The target, a SpoVT-AbrB domain-containing protein from Bacillaceae: MWEKYKCKDFSKTGNVTLPNQWRKQFGLVPGRQAEICYDEEAIVIKKPEQNSTNNKRYISEKGAIHIPKEIRDISGIQPHQEFCLFVDEQDKCFILKVV

The starting 70-residue minibinder: DIFRRLRRLLRAARRAPNLREFRRVAVRFYRAYLRIRAILERRGDRAGLREARRYFDAMVAERRRRYGNQ

The site on the target centred on a helical stretch carrying E70, I71, D73, I74 and S75, flanked by an acidic strand and loop (Y38 to E41) and by the T53 to N55 loop. The binder covered it with its second and third helices. Binder Y30, F56, M59 and V60 gathered around target I74, while binder R37 and R64 formed salt bridges with target E70 and D73. All structures and binding effects here are presumably reasonable estimates from a structure prediction model, and none was measured. Each design added mutations to the best binder so far, the parent sequence.

Given R23F/Y30F/R37Y, the model expected binding that was greatly diminished, and it could not place the binder reliably. On helix 2, R23 had rested against target E41, Y30 had hydrogen-bonded to target N55 and E70, and R37 had paired with E70. Losing two positive charges and a hydroxyl probably left a poor match for this acidic surface.

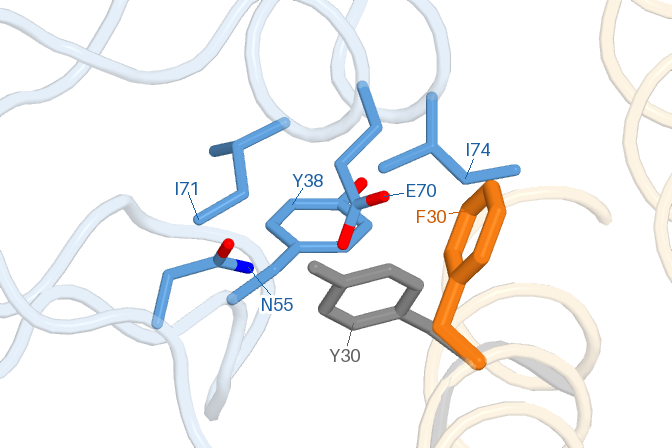
Y30F overlaid on the parent pose near target Y38, N55, E70, I71 and I74, with the old side chain gray, the new one orange and target residues blue. These views use one predicted model apiece and draw its polar contacts as dashes; the discussion ignores those that don't recur across predictions.

In the next design, V27S/R35Q/E41Q raised predicted binding, and this became the parent sequence. V27 had lain against target Y38, D39 and E41. Serine kept the first two, exchanged E41 for E40, and hydrogen-bonded to the E40 backbone. Binder Q35 only grazed target T53, and binder position 41 made no lasting contact. A small polar side chain beside an acidic loop seemed the likeliest source of the gain, though it was not tested alone.

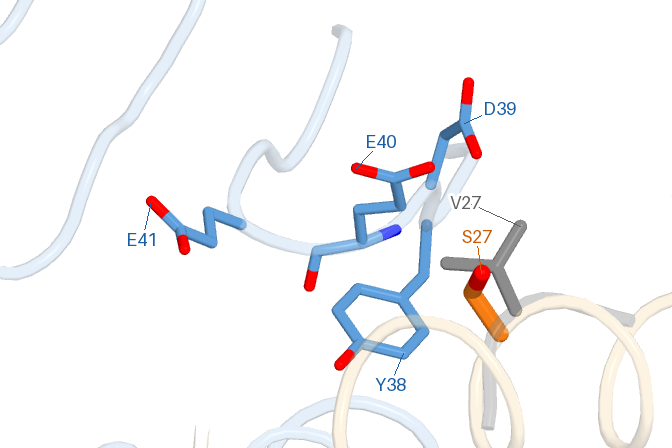
V27S beside target Y38, D39, E40 and E41.

Predicted binding after S27V/Y30H/R63H was sharply reduced. Valine gave up the hydrogen bond to target E40. H30 still bonded to target E70 but no longer reached Y38, N55 or I71. On helix 3, R63 had bonded to the backbone of target S75, whereas histidine only brushed that region, and binder V60 lost contact with target I74. The cost could have come from either helix.

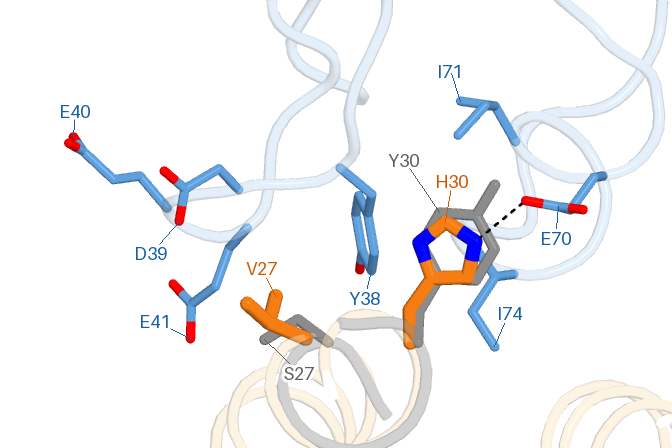
Y30H and S27V with target Y38 to E41, E70, I71 and I74.

With R24Y/F56K/R64Y, the model expected far weaker binding and gave no dependable complex. R24 and R64 had formed salt bridges with target E40 and D73, which tyrosine cannot replace. F56K also put a charge where a ring had covered target I74, presumably an unfavourable exchange.

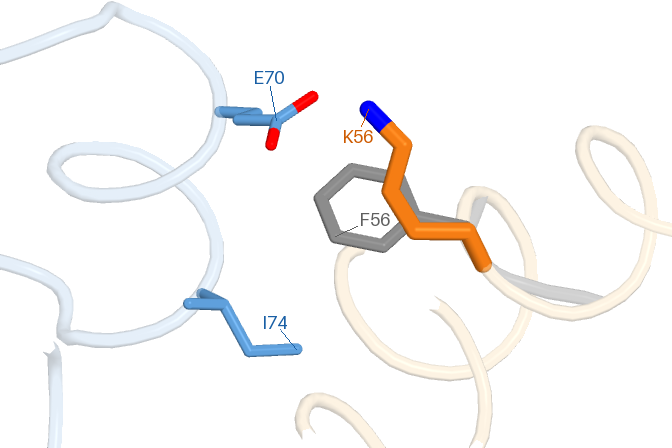
F56K overlaid on the parent pose beside target E70 and I74.

V25L/Y30H/I39T improved predicted binding, and all three mutations were carried forward. Binder positions 25 and 39 had no persistent target contact before or after. H30 kept the hydrogen bond to target E70 and the packing on I74, but shed tyrosine's contacts with Y38, N55 and I71, while binder L34 eased away from target N54. The contacts did not explain the gain. Histidine was evidently tolerated, however, which shifted suspicion for the earlier loss toward S27V and R63H.

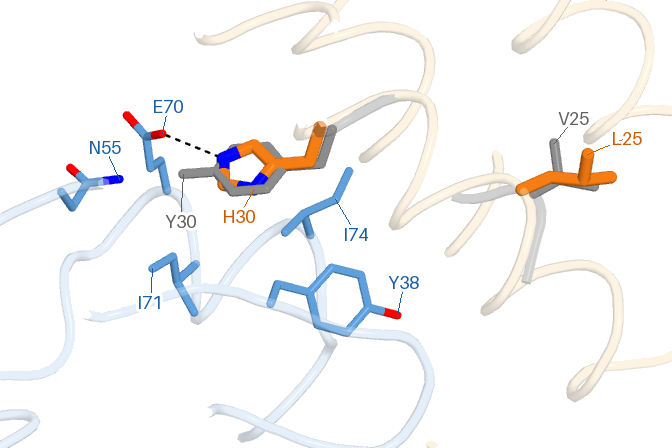
Y30H and V25L with target Y38, N55, E70, I71 and I74.

After R23Q/S27G/Y33K, modelled binding fell steeply and the binder's position became uncertain. R23 had lain along target E40 and E41, S27 had bonded to the E40 backbone, and Y33 had merely skimmed target E70. Removing a charge and a hydroxyl probably loosened the hold on the acidic loop, and glycine may have destabilised helix 2.

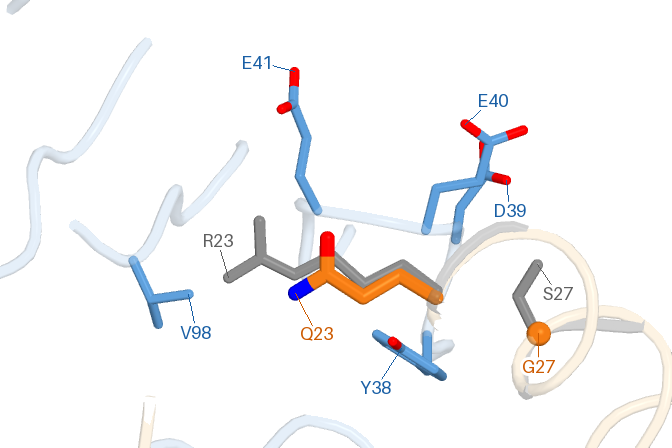
S27G and R23Q overlaid on the parent pose near target Y38 to E41 and V98.

Given R37L/A38S/V60E, the expectation was much poorer binding, with no trustworthy pose. Leucine could not reproduce the salt bridge from R37 to target E70, and serine added polarity where A38 had met target T53. V60 had sat against target D73 and I74, so glutamate there would face both a like charge and a hydrophobic side chain.

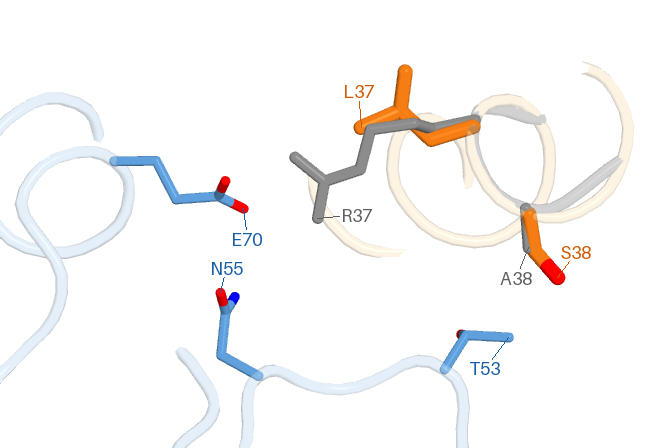
R37L and A38S overlaid on the parent pose near target T53, N55 and E70.

S27P/R37A/N69T lowered predicted binding severely, leaving the arrangement of the complex unresolved. Proline removed the hydroxyl beside target E40 and was likely to distort helix 2. Alanine removed the charge facing target E70, and threonine altered the binder's tail where it had touched target Q78.

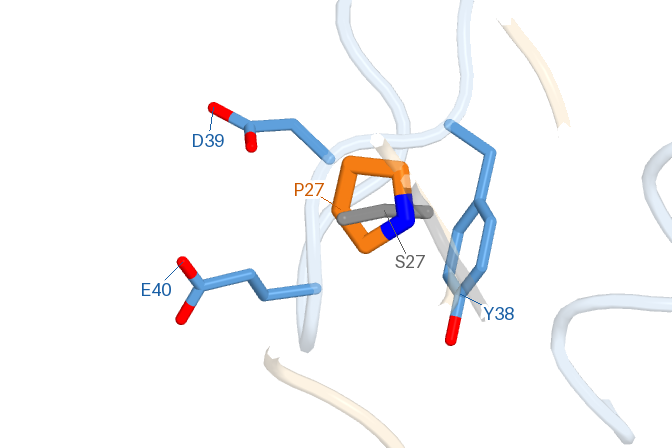
S27P overlaid on the parent pose beside target Y38, D39 and E40.

Computed binding after H30L/R31E/F56Y was greatly reduced. L30 still touched target I74 but could not hydrogen-bond to E70. R31 had formed a salt bridge with target D39, and glutamate, probably repelled, made no stable contact. Y56 found a hydrogen bond to the target E70 backbone, yet both it and binder V60 lost I74. That bond, and a new contact between binder A26 and target I74, apparently did not compensate.

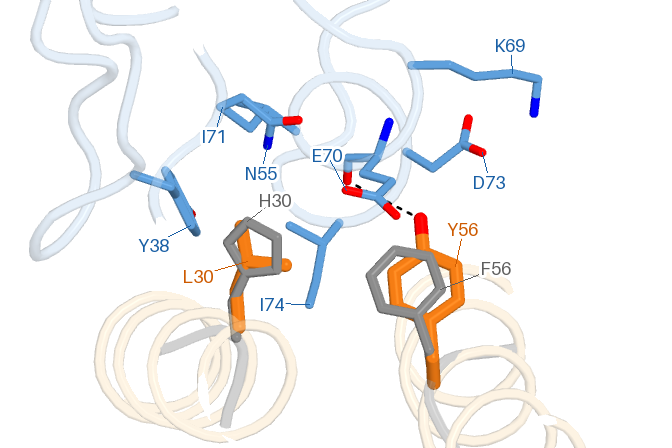
H30L and F56Y with target Y38, N55, K69, E70, I71, D73 and I74.

For R31K/L34F/F56E, the model expected a large loss of binding and settled on no reliable placement. Lysine preserved the charge facing target D39, while phenylalanine added bulk where L34 had lightly touched the target's T53 to N55 loop. F56E looked the most disruptive, replacing a ring packed against target E70 and I74 with an acid.

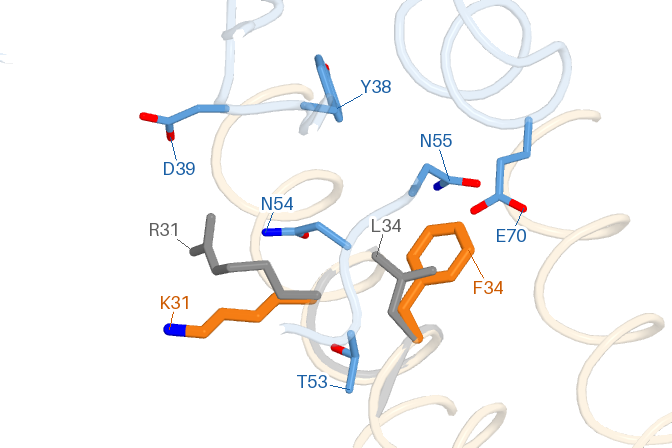
L34F and R31K overlaid on the parent pose near target Y38, D39, T53 to N55 and E70.

R24N/F56W/Q70H also cut predicted binding heavily, again without a convincing pose. R24 had rested on target E40, and the binder's terminal Q70 had only grazed target S75, G76 and Q81. Tryptophan kept position 56 aromatic but may have been too large for the space beside target I74. The lost charge at 24 could also have mattered.

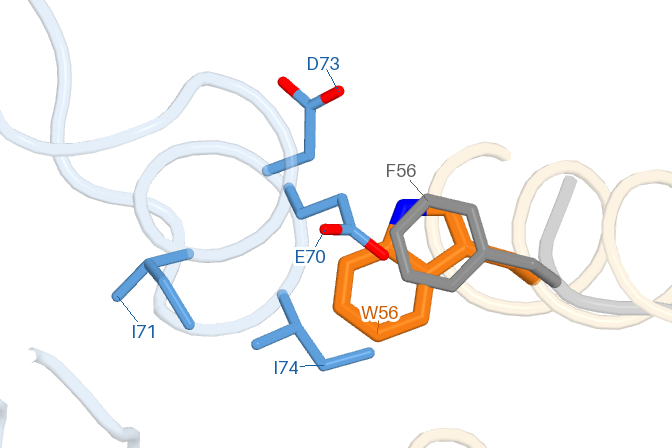
F56W beside target E70, I71, D73 and I74.

After A26G/Q35M/R37M, binding was predicted to be far weaker. Glycine kept alanine's faint contacts with target Y38 and I74, and M35 actually packed more closely on target T53. M37, though, left the interface. The missing salt bridge to target E70 was the visible loss, perhaps compounded by glycine weakening the helix.

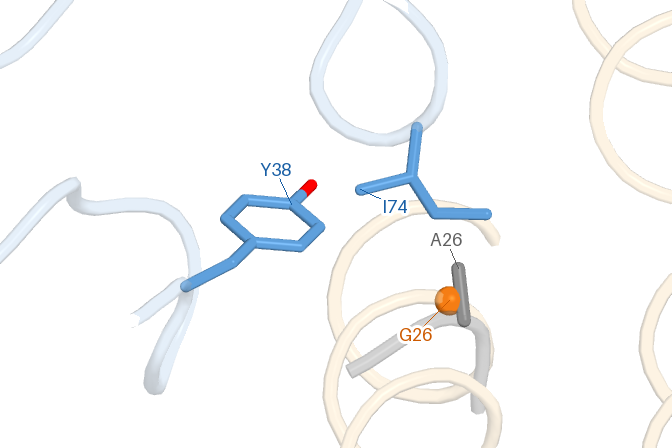
A26G beside target Y38 and I74.

Given R46D/R50A/R63H, the model expected strongly diminished binding. Binder positions 46 and 50, on helix 3, made no sustained target contact in either form. H63 lost the hydrogen bond to the target S75 backbone and only skimmed D73 to G76, although binder R20 picked up target E41. This pointed to a need for arginine's reach at 63, but the reduced positive charge overall may have contributed.

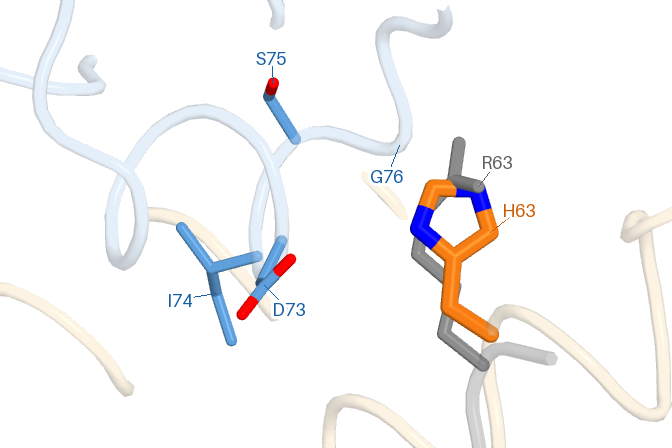
R63H beside target D73, I74, S75 and G76.

R23W/V60A/R63K brought a steep drop in predicted binding, and the binder could not be positioned with confidence. Tryptophan removed the charge next to target E40 and E41, and alanine offered less surface to target D73 and I74. Lysine stayed positive but may not have reproduced arginine's bond to the target S75 backbone.

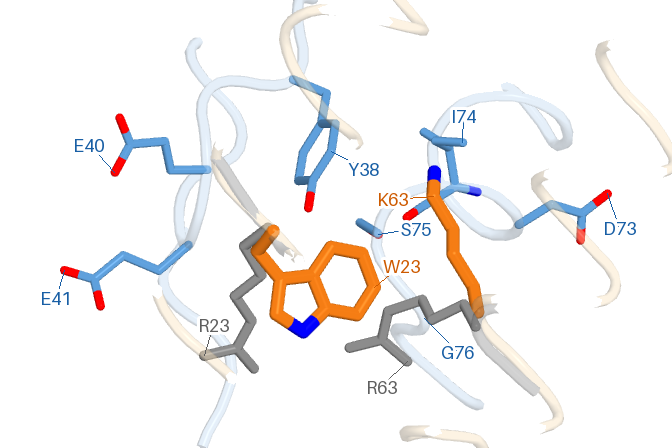
R23W and R63K overlaid on the parent pose near target Y38, E40, E41 and D73 to G76.

Modelled binding after R31Y/R63E/N69K was much reduced, with no well-defined complex. Tyrosine removed the charge paired with target D39, and lysine replaced the asparagine touching target Q78. Position 63 lay at the end of the target helix, where exposed backbone carbonyls generally favour a hydrogen-bond donor, so glutamate was probably a poor partner.

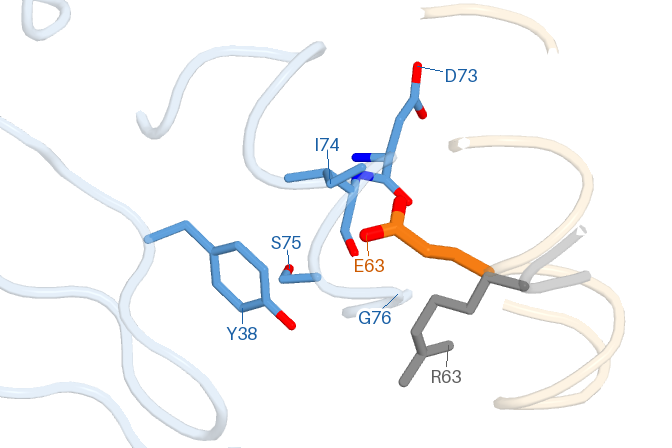
R63E overlaid on the parent pose near target Y38 and D73 to G76.

With R23K/Q35L/R63N, the model expected far poorer binding. K23 kept target E41 but lost E40, as did binder R24, while L35 remained marginal at target T53. N63 did form a hydrogen bond, but to the backbone of target I74, and it no longer packed on S75 and G76. A shorter donor seemed an inadequate substitute.

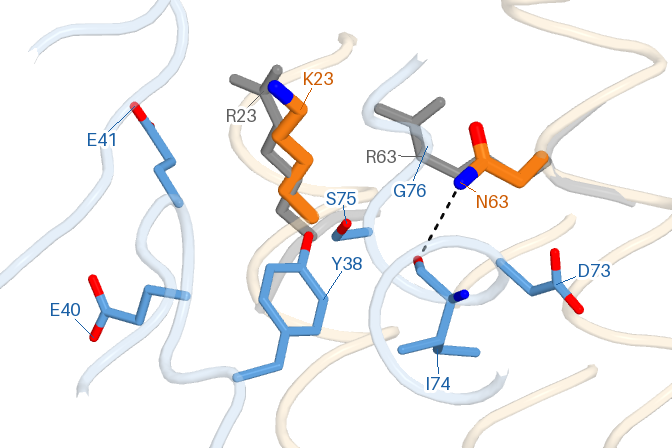
R63N and R23K with target Y38, E40, E41 and D73 to G76.

R63H/R66K/N69G substantially lowered predicted binding. H63 again lacked the bond to target S75, G69 scarcely reached target Q78, and binder position 66 stayed off the interface. On helix 2, binder R24 and S27 also stopped packing on target E40, suggesting that changes at one edge of the site could be felt at the other.

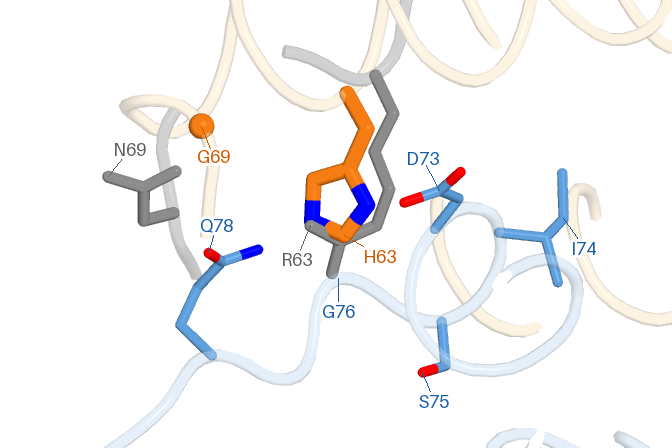
R63H and N69G with target D73 to G76 and Q78.

Predicted binding after R23K/R37M/F56L was reduced, though more moderately. M37 again lost the salt bridge to target E70, and L56 made only glancing contact with E70 and I74. In return, K23 formed a salt bridge with target E41, binder S27 bonded to the target Y38 backbone, and binder A26 packed on target I74. These gains may have softened the loss.

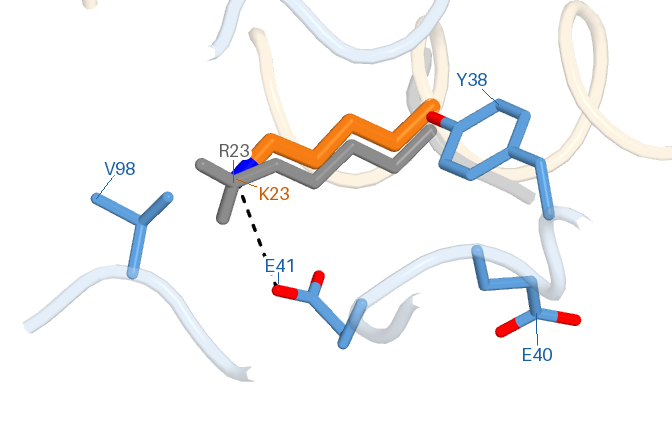
R23K with target Y38, E40, E41 and V98.

The best design overall carried V25L/V27S/Y30H/R35Q/I39T/E41Q, and was predicted to bind far better than the start, with a confidently modelled interface: DIFRRLRRLLRAARRAPNLREFRRLASRFHRAYLQIRATLQRRGDRAGLREARRYFDAMVAERRRRYGNQ

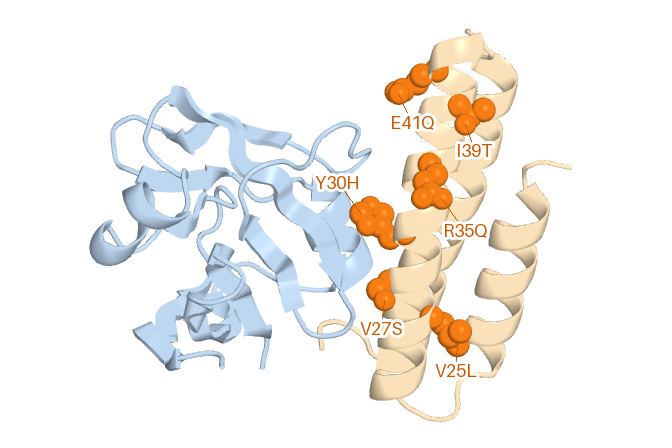
The final complex, with the target pale blue, the binder pale orange and side chains that differ from the start as orange spheres.

Because mutations always came in groups, preferences at single positions remained inferences. The predictions favoured a hydrophobic patch of binder F56, M59 and V60 over target I74, surrounded by positive side chains: R23 and R24 at target E40 and E41, R31 at D39, R37 at E70, and R64 at D73. They also favoured a small hydroxyl at binder 27 for the target E40 backbone, a hydrogen-bonding ring such as histidine or tyrosine at 30 for target E70, and a long arginine at 63 for the target S75 backbone. Every design that replaced binder R37, F56 or R63 was predicted to bind worse. The changes to avoid appeared to be charges within the hydrophobic patch, acids facing the target's acids, and glycine or proline in helix 2.